# Engineering a nanobody against an archaeal dCTP deaminase

The target, dCTP deaminase: MLSDAEIRSLVTKGKLIVSNYREEQLTPNGYDLTAGMIRVPGENGSDGNIPARSFFLVSTLERLDMPSGIAGQIWLKSSFCRKGIIGSFGLVDSGFRGELTLALYNAADTAITIFTGRSIAQITFIRMSSEPAQTYEQRSGNYQNQTGVTTEPARR

The starting nanobody: QVQLQESGGGSVQAGGSLKLSCAASGRTISDMFLGWFRQAPGQDREFVATITRKGRTVYADSVKGRFTISRDNAKNTGYLQMNSLKPEDTAVYYCAAEVVDPRNDYYSDTYWGQGTQVTVSS

Predicted starting complex, target first:
Amino acid sequence: MLSDAEIRSLVTKGKLIVSNYREEQLTPNGYDLTAGMIRVPGENGSDGNIPARSFFLVSTLERLDMPSGIAGQIWLKSSFCRKGIIGSFGLVDSGFRGELTLALYNAADTAITIFTGRSIAQITFIRMSSEPAQTYEQRSGNYQNQTGVTTEPARR
Amino acid sequence: QVQLQESGGGSVQAGGSLKLSCAASGRTISDMFLGWFRQAPGQDREFVATITRKGRTVYADSVKGRFTISRDNAKNTGYLQMNSLKPEDTAVYYCAAEVVDPRNDYYSDTYWGQGTQVTVSS
Repeated sequence: MLSDAEIRSLVTKGKLIVSNYREEQLTPNGYDLTAGMIRVPGENGSDGNIPARSFFLVSTLERLDMPSGIAGQIWLKSSFCRKGIIGSFGLVDSGFRGELTLALYNAADTAITIFTGRSIAQITFIRMSSEPAQTYEQRSGNYQNQTGVTTEPARR
Repeated sequence: QVQLQESGGGSVQAGGSLKLSCAASGRTISDMFLGWFRQAPGQDREFVATITRKGRTVYADSVKGRFTISRDNAKNTGYLQMNSLKPEDTAVYYCAAEVVDPRNDYYSDTYWGQGTQVTVSS
């Protein structure tokens, strides 16, 4: 797991977190990601008001550029967990570039407000035991360079 | 208990300026994550701007470069300076806040003001 010093070193070289980086959002072992666009499927726009028992999507303001041999894991901030929010997060693959879309569920019986600009999740960065045999682009690359909230397959 | 009271709304011609205030009581604003939202008739409430305890600001794309969120800890008041106003900015503007304790990743439930009307005539 990369420390704050290792994260900062890579960011200074123009890697790892390449847009909307803020030094004060470093943690000892990760980085606190910032909520950007917030989207409740089936609604026209959202102000961050999340109905009870509803799925929603949040983009991050930060753009990632994952070096080969480093993967990421995403952890919901405990303040959201304590309010009844559940995160369904995938891994951030080695070699991925783009903004993240986080999938979440308000499991509470009441609506909550989530502000754009608030820290929503911590990403941790993990060195792989060896370099991947094939790059992300060689294996799939389906979400390479994504921006904003990706709503596939929310149309269904 | 935290109470938020907005003021500074009114009517203005397109291209004009207004400064909204959000006076906080019951707790110091220096402990707060503060935001402004707005709701036009027949529309959902939308995000306008936020400011962290440390002064990081984030703006909706529709207001970037025209609006500035700020705070004055001595007056326990947040502000939204609105310049180059457009008819599309017509809405009720709400101040919102969460009390923050970063030591244990604590955010309170959201406190809302009652809103202040802004009307921009063409």

The site centres on a target loop that presents aromatic F115, followed by T116, G117 and positively charged R118. The nanobody's CDR2 also reaches a target patch containing R22, T34 and L61, while its CDR3 meets a basic, largely helical stretch from K77 to K83. Its framework lies against target D47. Numbering is sequential along each chain and follows no antibody scheme.

All structures and binding effects described here are computed predictions, not experimental measurements. Each mutant is built from and compared with the template, the best nanobody so far.

## 1. K54Y + N104D

K54 in CDR2 has no stable target contact, while N104 in CDR3 hydrogen-bonds through its backbone to target R82. The pair is predicted to be harmful, so the starting design remains the template. Neither new residue engages the target steadily. The lost hydrogen bond may matter, but the two mutations cannot be judged separately.

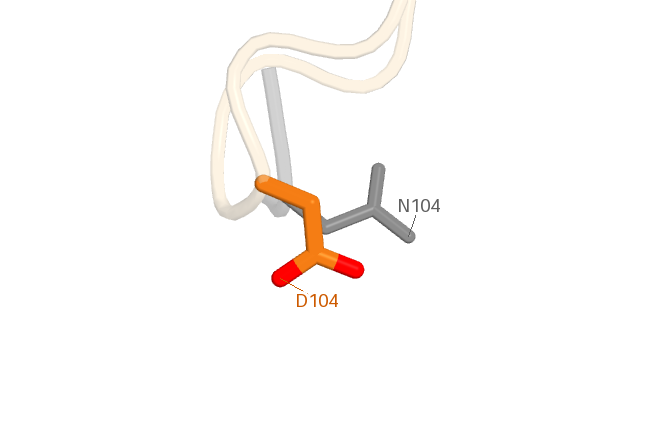
N104D, with the old side chain gray and the new one orange; target residues, blue in other close-ups, are too distant to be drawn. These views use one predicted model apiece and draw its polar contacts as dashes; only those that persist from model to model count as bonds in the text.

## 2. R56F + N104D

R56 in CDR2 hydrogen-bonds to target Q25 and T34 but lies against the like-charged R22. Binder N104 has its backbone bond to target R82. This combination is predicted to be helpful and becomes the template.

F56 rests against target R22 and L61, D104 only grazes target R82, and binder D109 gains a salt bridge to target K83. Replacing charge repulsion with aromatic packing plausibly outweighs the lost hydrogen bonds, although neither mutation is tested alone.

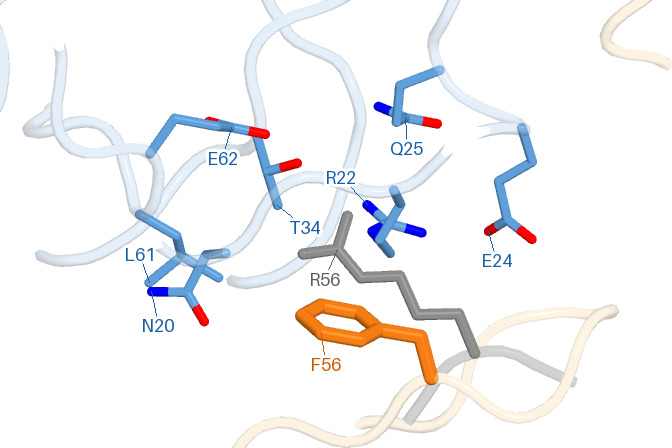
R56F among target residues including R22, Q25, T34 and L61.

## 3. T50E + F56V

In CDR2, T50 touches target F115 and hydrogen-bonds to the T116 backbone, while F56 covers target R22 and L61. The mutations are predicted to be very harmful and are discarded. The nanobody cannot be placed reliably, so its new contacts are unknown. Glutamate may bring charge into a snug site, and valine may be too short to replace the ring.

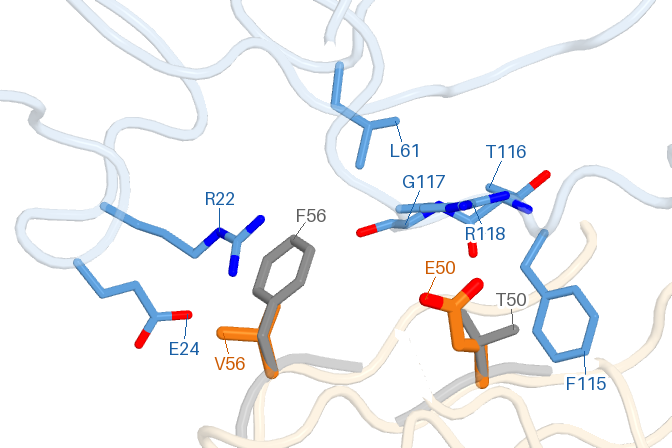
T50E + F56V laid onto the template's pose, near target R22, L61, F115 and T116.

## 4. F33A + Y107I

F33 in CDR1 spans target F115, G117 and R118, and Y107 in CDR3 also touches R118. The pair is predicted to be harmless, leaving binding about the same, and the template is retained.

A33 reaches only target F115, whereas I107 contacts target S79, F80, K83, I112 and R118. Broader CDR3 packing may offset the reduced CDR1 contact.

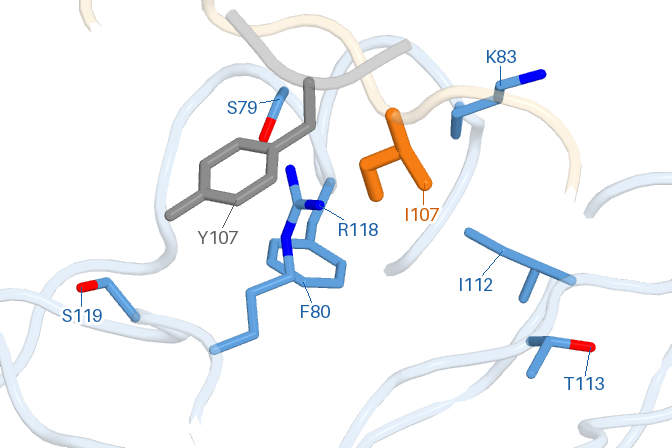
Y107I with target S79, F80, K83, I112 and R118.

## 5. A97M

A97 in CDR3 makes only glancing contact with target F115. Methionine here is predicted to be harmful and is not kept. Despite its length, it still just brushes F115, and the contacts do not explain the decline.

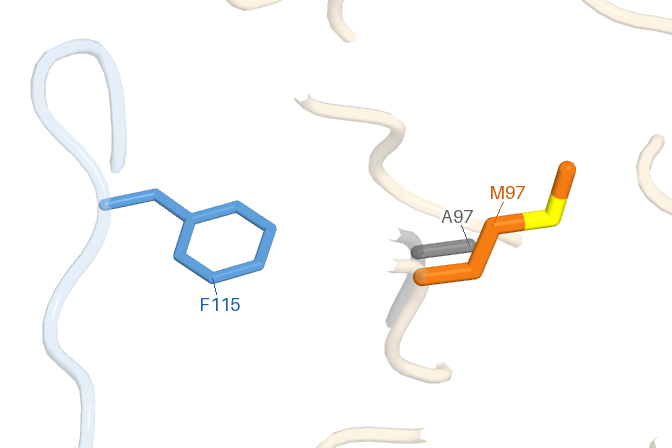
A97M beside target F115.

## 6. F33Y + F56R

Binder F33 lies across target F115, G117 and R118, and binder F56 meets target R22 and L61. The predicted effect is harmful, and the template stands.

Y33 keeps only target R118. R56 recovers its hydrogen bonds and forms a salt bridge with target E62, but again sits beside R22, and binder D109 loses its bridge to target K83. Renewed repulsion and reduced loop coverage could both contribute, despite the added polar bonds.

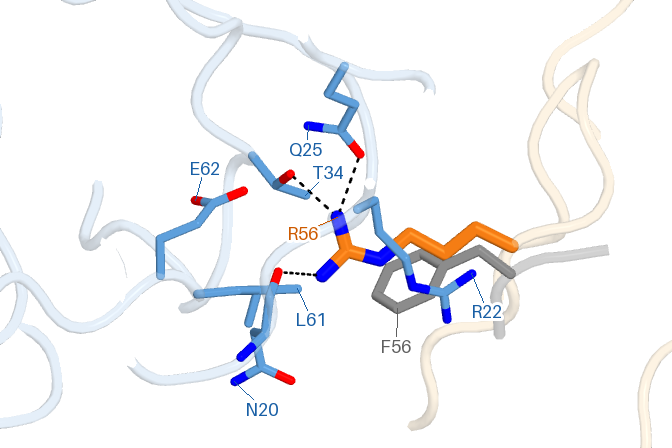
F56R with target N20, R22, Q25, T34, L61 and E62.

## 7. G35Y + T50W

G35 in CDR1 scarcely reaches target F115, while binder T50 contacts that ring and the target T116 backbone. Enlarging both is predicted to be harmful, so neither change is adopted.

The nanobody shifts. Y35 takes over the former contacts of T50, W50 meets target T34, L61 and G117, and binder F33 loses its hold on the central loop. The added bulk probably displaces existing packing.

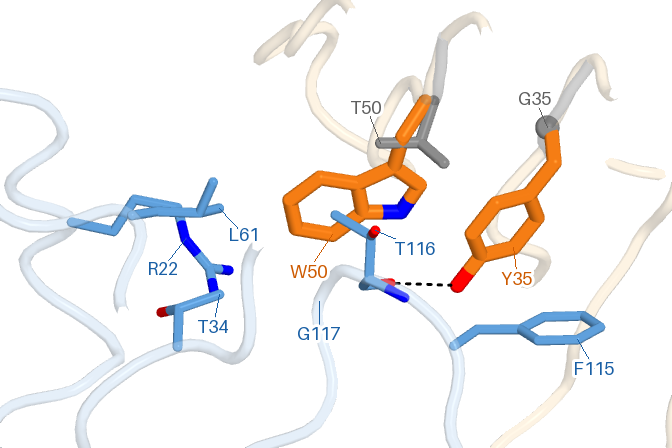
G35Y + T50W, with the template laid onto the mutant's pose, near target T34, L61, F115, T116 and G117.

## 8. V100I + T110V

In CDR3, V100 has no lasting target contact and T110 touches target F115. Together the mutations are predicted to be helpful, and both enter the template.

I100 reaches target R118, and V110 contacts target T113 as well as F115. Framework R45 and F47 gain backbone hydrogen bonds to target D47 and S46, respectively, though some contacts elsewhere disappear. Slightly longer reach at 100 and a methyl replacing a hydroxyl at 110 may jointly improve nonpolar packing.

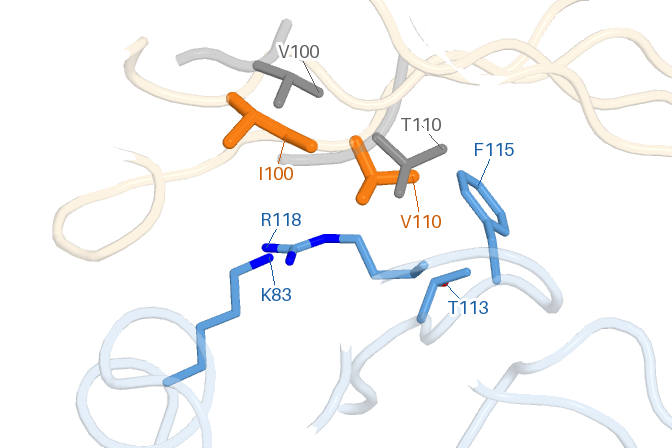
V100I + T110V with target K83, T113, F115 and R118.

## 9. F56W + A96N

Binder F56 leans on target R22 and L61, and A96 in CDR3 sits against target F115. This pair is predicted to be severely harmful and is dropped. No dependable binding arrangement emerges. Tryptophan may be too large for its patch, or asparagine too large and polar beside F115.

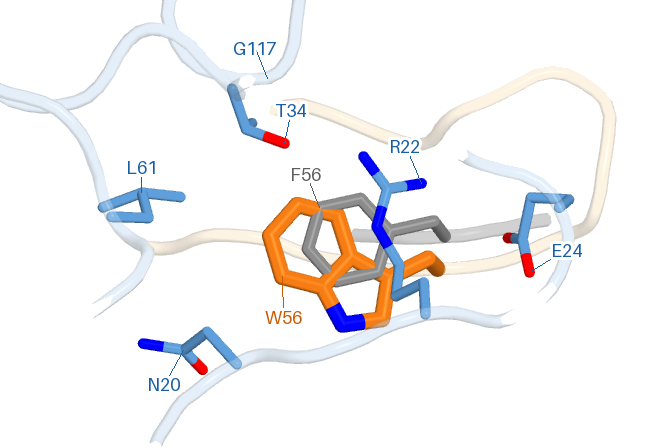
F56W with target residues including R22, T34 and L61.

## 10. F33M

Binder F33 contacts target F115, G117 and R118. The substitution is predicted to be helpful and is carried forward.

M33 keeps the same partners, while binder T50 regains target F115 and framework D44 hydrogen-bonds to the backbone of target G45. As the only mutation, F33M earns the credit. A flexible hydrophobic chain probably conforms to this loop better than a rigid ring.

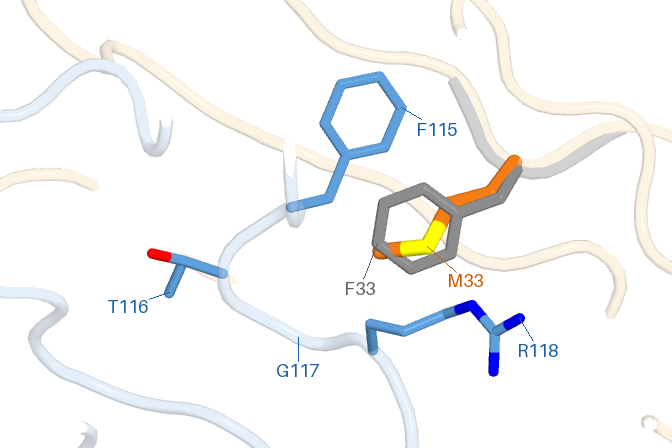
F33M with target F115, T116, G117 and R118.

## 11. D105G

D105 in CDR3 hydrogen-bonds to target S78 and, through its backbone, to R82. Removing its side chain is predicted to be harmful, so aspartate stays.

G105 makes no persistent contact, and neighbouring binder D104 loses its contact with target K77 and its backbone bond to S78. Glycine removes a hydrogen-bonding group and may also loosen this part of CDR3.

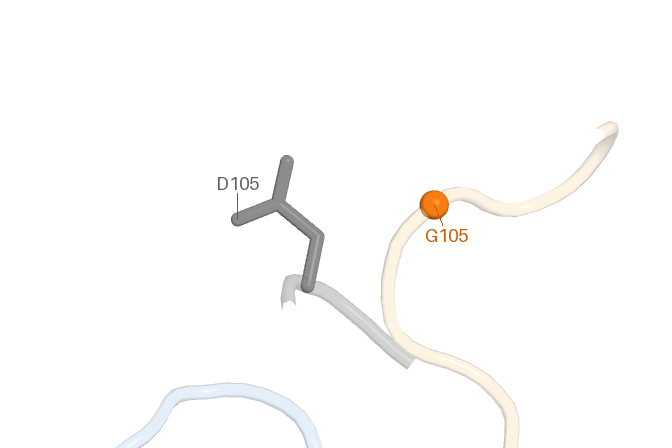
D105G, with the template laid onto the mutant's pose and no target residue near enough to draw.

## 12. A96T

The methyl group of binder A96 meets target F115. Threonine is predicted to be harmful, and the template keeps alanine.

T96 still touches F115, as binder W112 now does, but binder M33 loses that contact and D44 separates from target G45. A branched, more polar side chain seems to disturb the close fit around the ring.

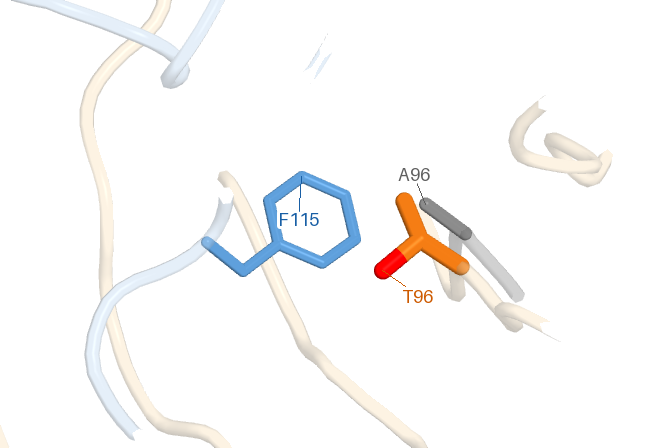
A96T beside target F115.

## 13. F56Q + Y106H

Binder F56 covers target R22 and L61, while Y106 in CDR3 just skims target S79. The predicted effect is very harmful, leaving the template unchanged.

Q56 touches target E24 instead, H106 has no steady partner, and binder F47, V58 and D104 also lose contacts. Removing the phenyl ring may unsettle the wider interface, although Y106H could share responsibility.

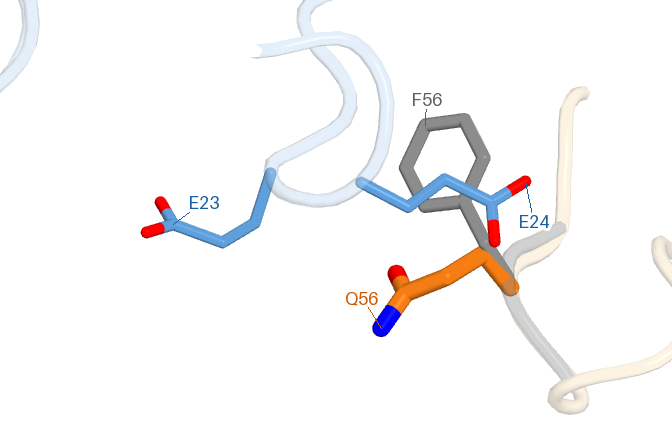
F56Q near target E23 and E24, with the template laid onto the mutant's pose.

## 14. V58I + E98V

V58 in CDR2 touches target T116. E98 in CDR3 lies against target F115 and R118, forming a salt bridge with the latter. These mutations are predicted to be harmful and are set aside.

I58 adds contact with target L61, but V98 retains only F115, and binder D104 loses contacts with target K77 and S78. The extra packing probably cannot repay the lost charge pair.

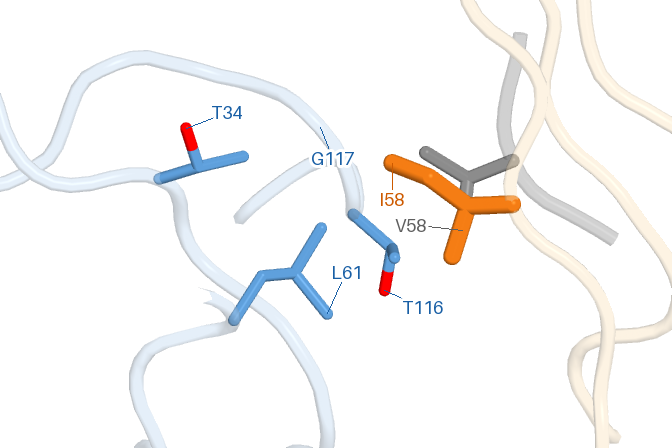
V58I with target T34, L61, T116 and G117.

## 15. E98W + D105N

Binder E98 pairs with target R118, and binder D105 bonds to target S78 and R82. Replacing both is predicted to be severely harmful, and the template stays. The modelled placement is too uncertain to assign contacts. Losing two negative charges opposite a basic surface is a plausible cause, as is the bulk of tryptophan.

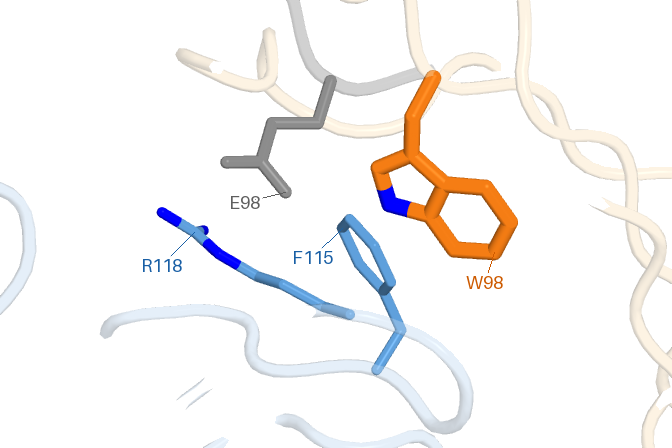
E98W with target F115 and R118.

## 16. A96I + E98V

Binder A96 and E98 both touch target F115, and E98 also bridges to target R118. This pair is predicted to be very harmful and is rejected. There is no trustworthy complex to inspect, but crowding at 96 may compound the loss of the salt bridge, consistent with mutants 12 and 14.

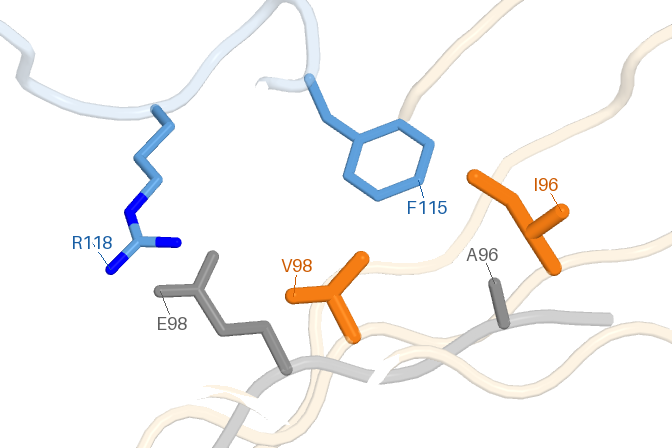
A96I + E98V with target F115 and R118.

## What the target wants from a binder

The best design is mutant 10, which carries F33M + R56F + V100I + N104D + T110V. It is predicted to be far better than the starting nanobody, and its interface is modelled with confidence.

Its sequence: QVQLQESGGGSVQAGGSLKLSCAASGRTISDMMLGWFRQAPGQDREFVATITRKGFTVYADSVKGRFTISRDNAKNTGYLQMNSLKPEDTAVYYCAAEVIDPRDDYYSDVYWGQGTQVTVSS

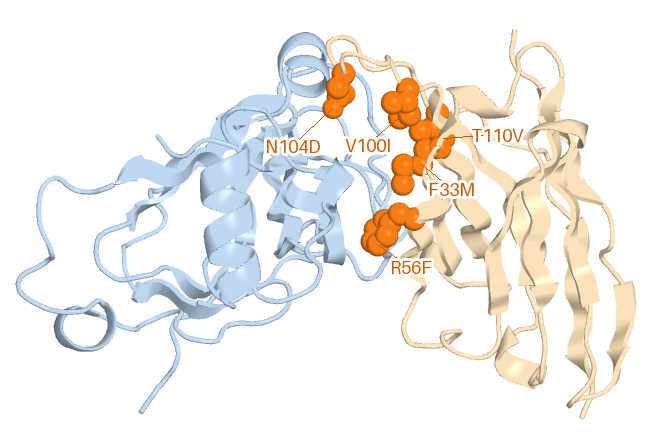
The whole complex, with the target pale blue, the nanobody pale orange and the side chains that differ from the start as orange spheres.

The predictions favor a close, largely nonpolar fit around target F115: flexible methionine at binder position 33, small alanine at 96 and valine at 110, supported by framework F37. Binder T50 adds a hydrogen bond to the target T116 backbone. Against target R22 and L61, phenylalanine is the favored residue at 56, though every comparison there involves a second mutation.

They also favor acidic CDR3 residues facing the target's basic surface. In the best design, binder E98 and D104 form salt bridges with target R118, which binder I100 also touches. Binder D109 pairs with target K83, and binder D105 hydrogen-bonds to target S78 and R82. Nearby, binder Y107 lies across target S79, F80, K83 and I112.

The predictions argue against larger residues at binder position 96, methionine at 97 and glycine at 105. With less certainty, because the mutations come in pairs, they also discourage charge or bulk at 50 and removal of the glutamate at 98.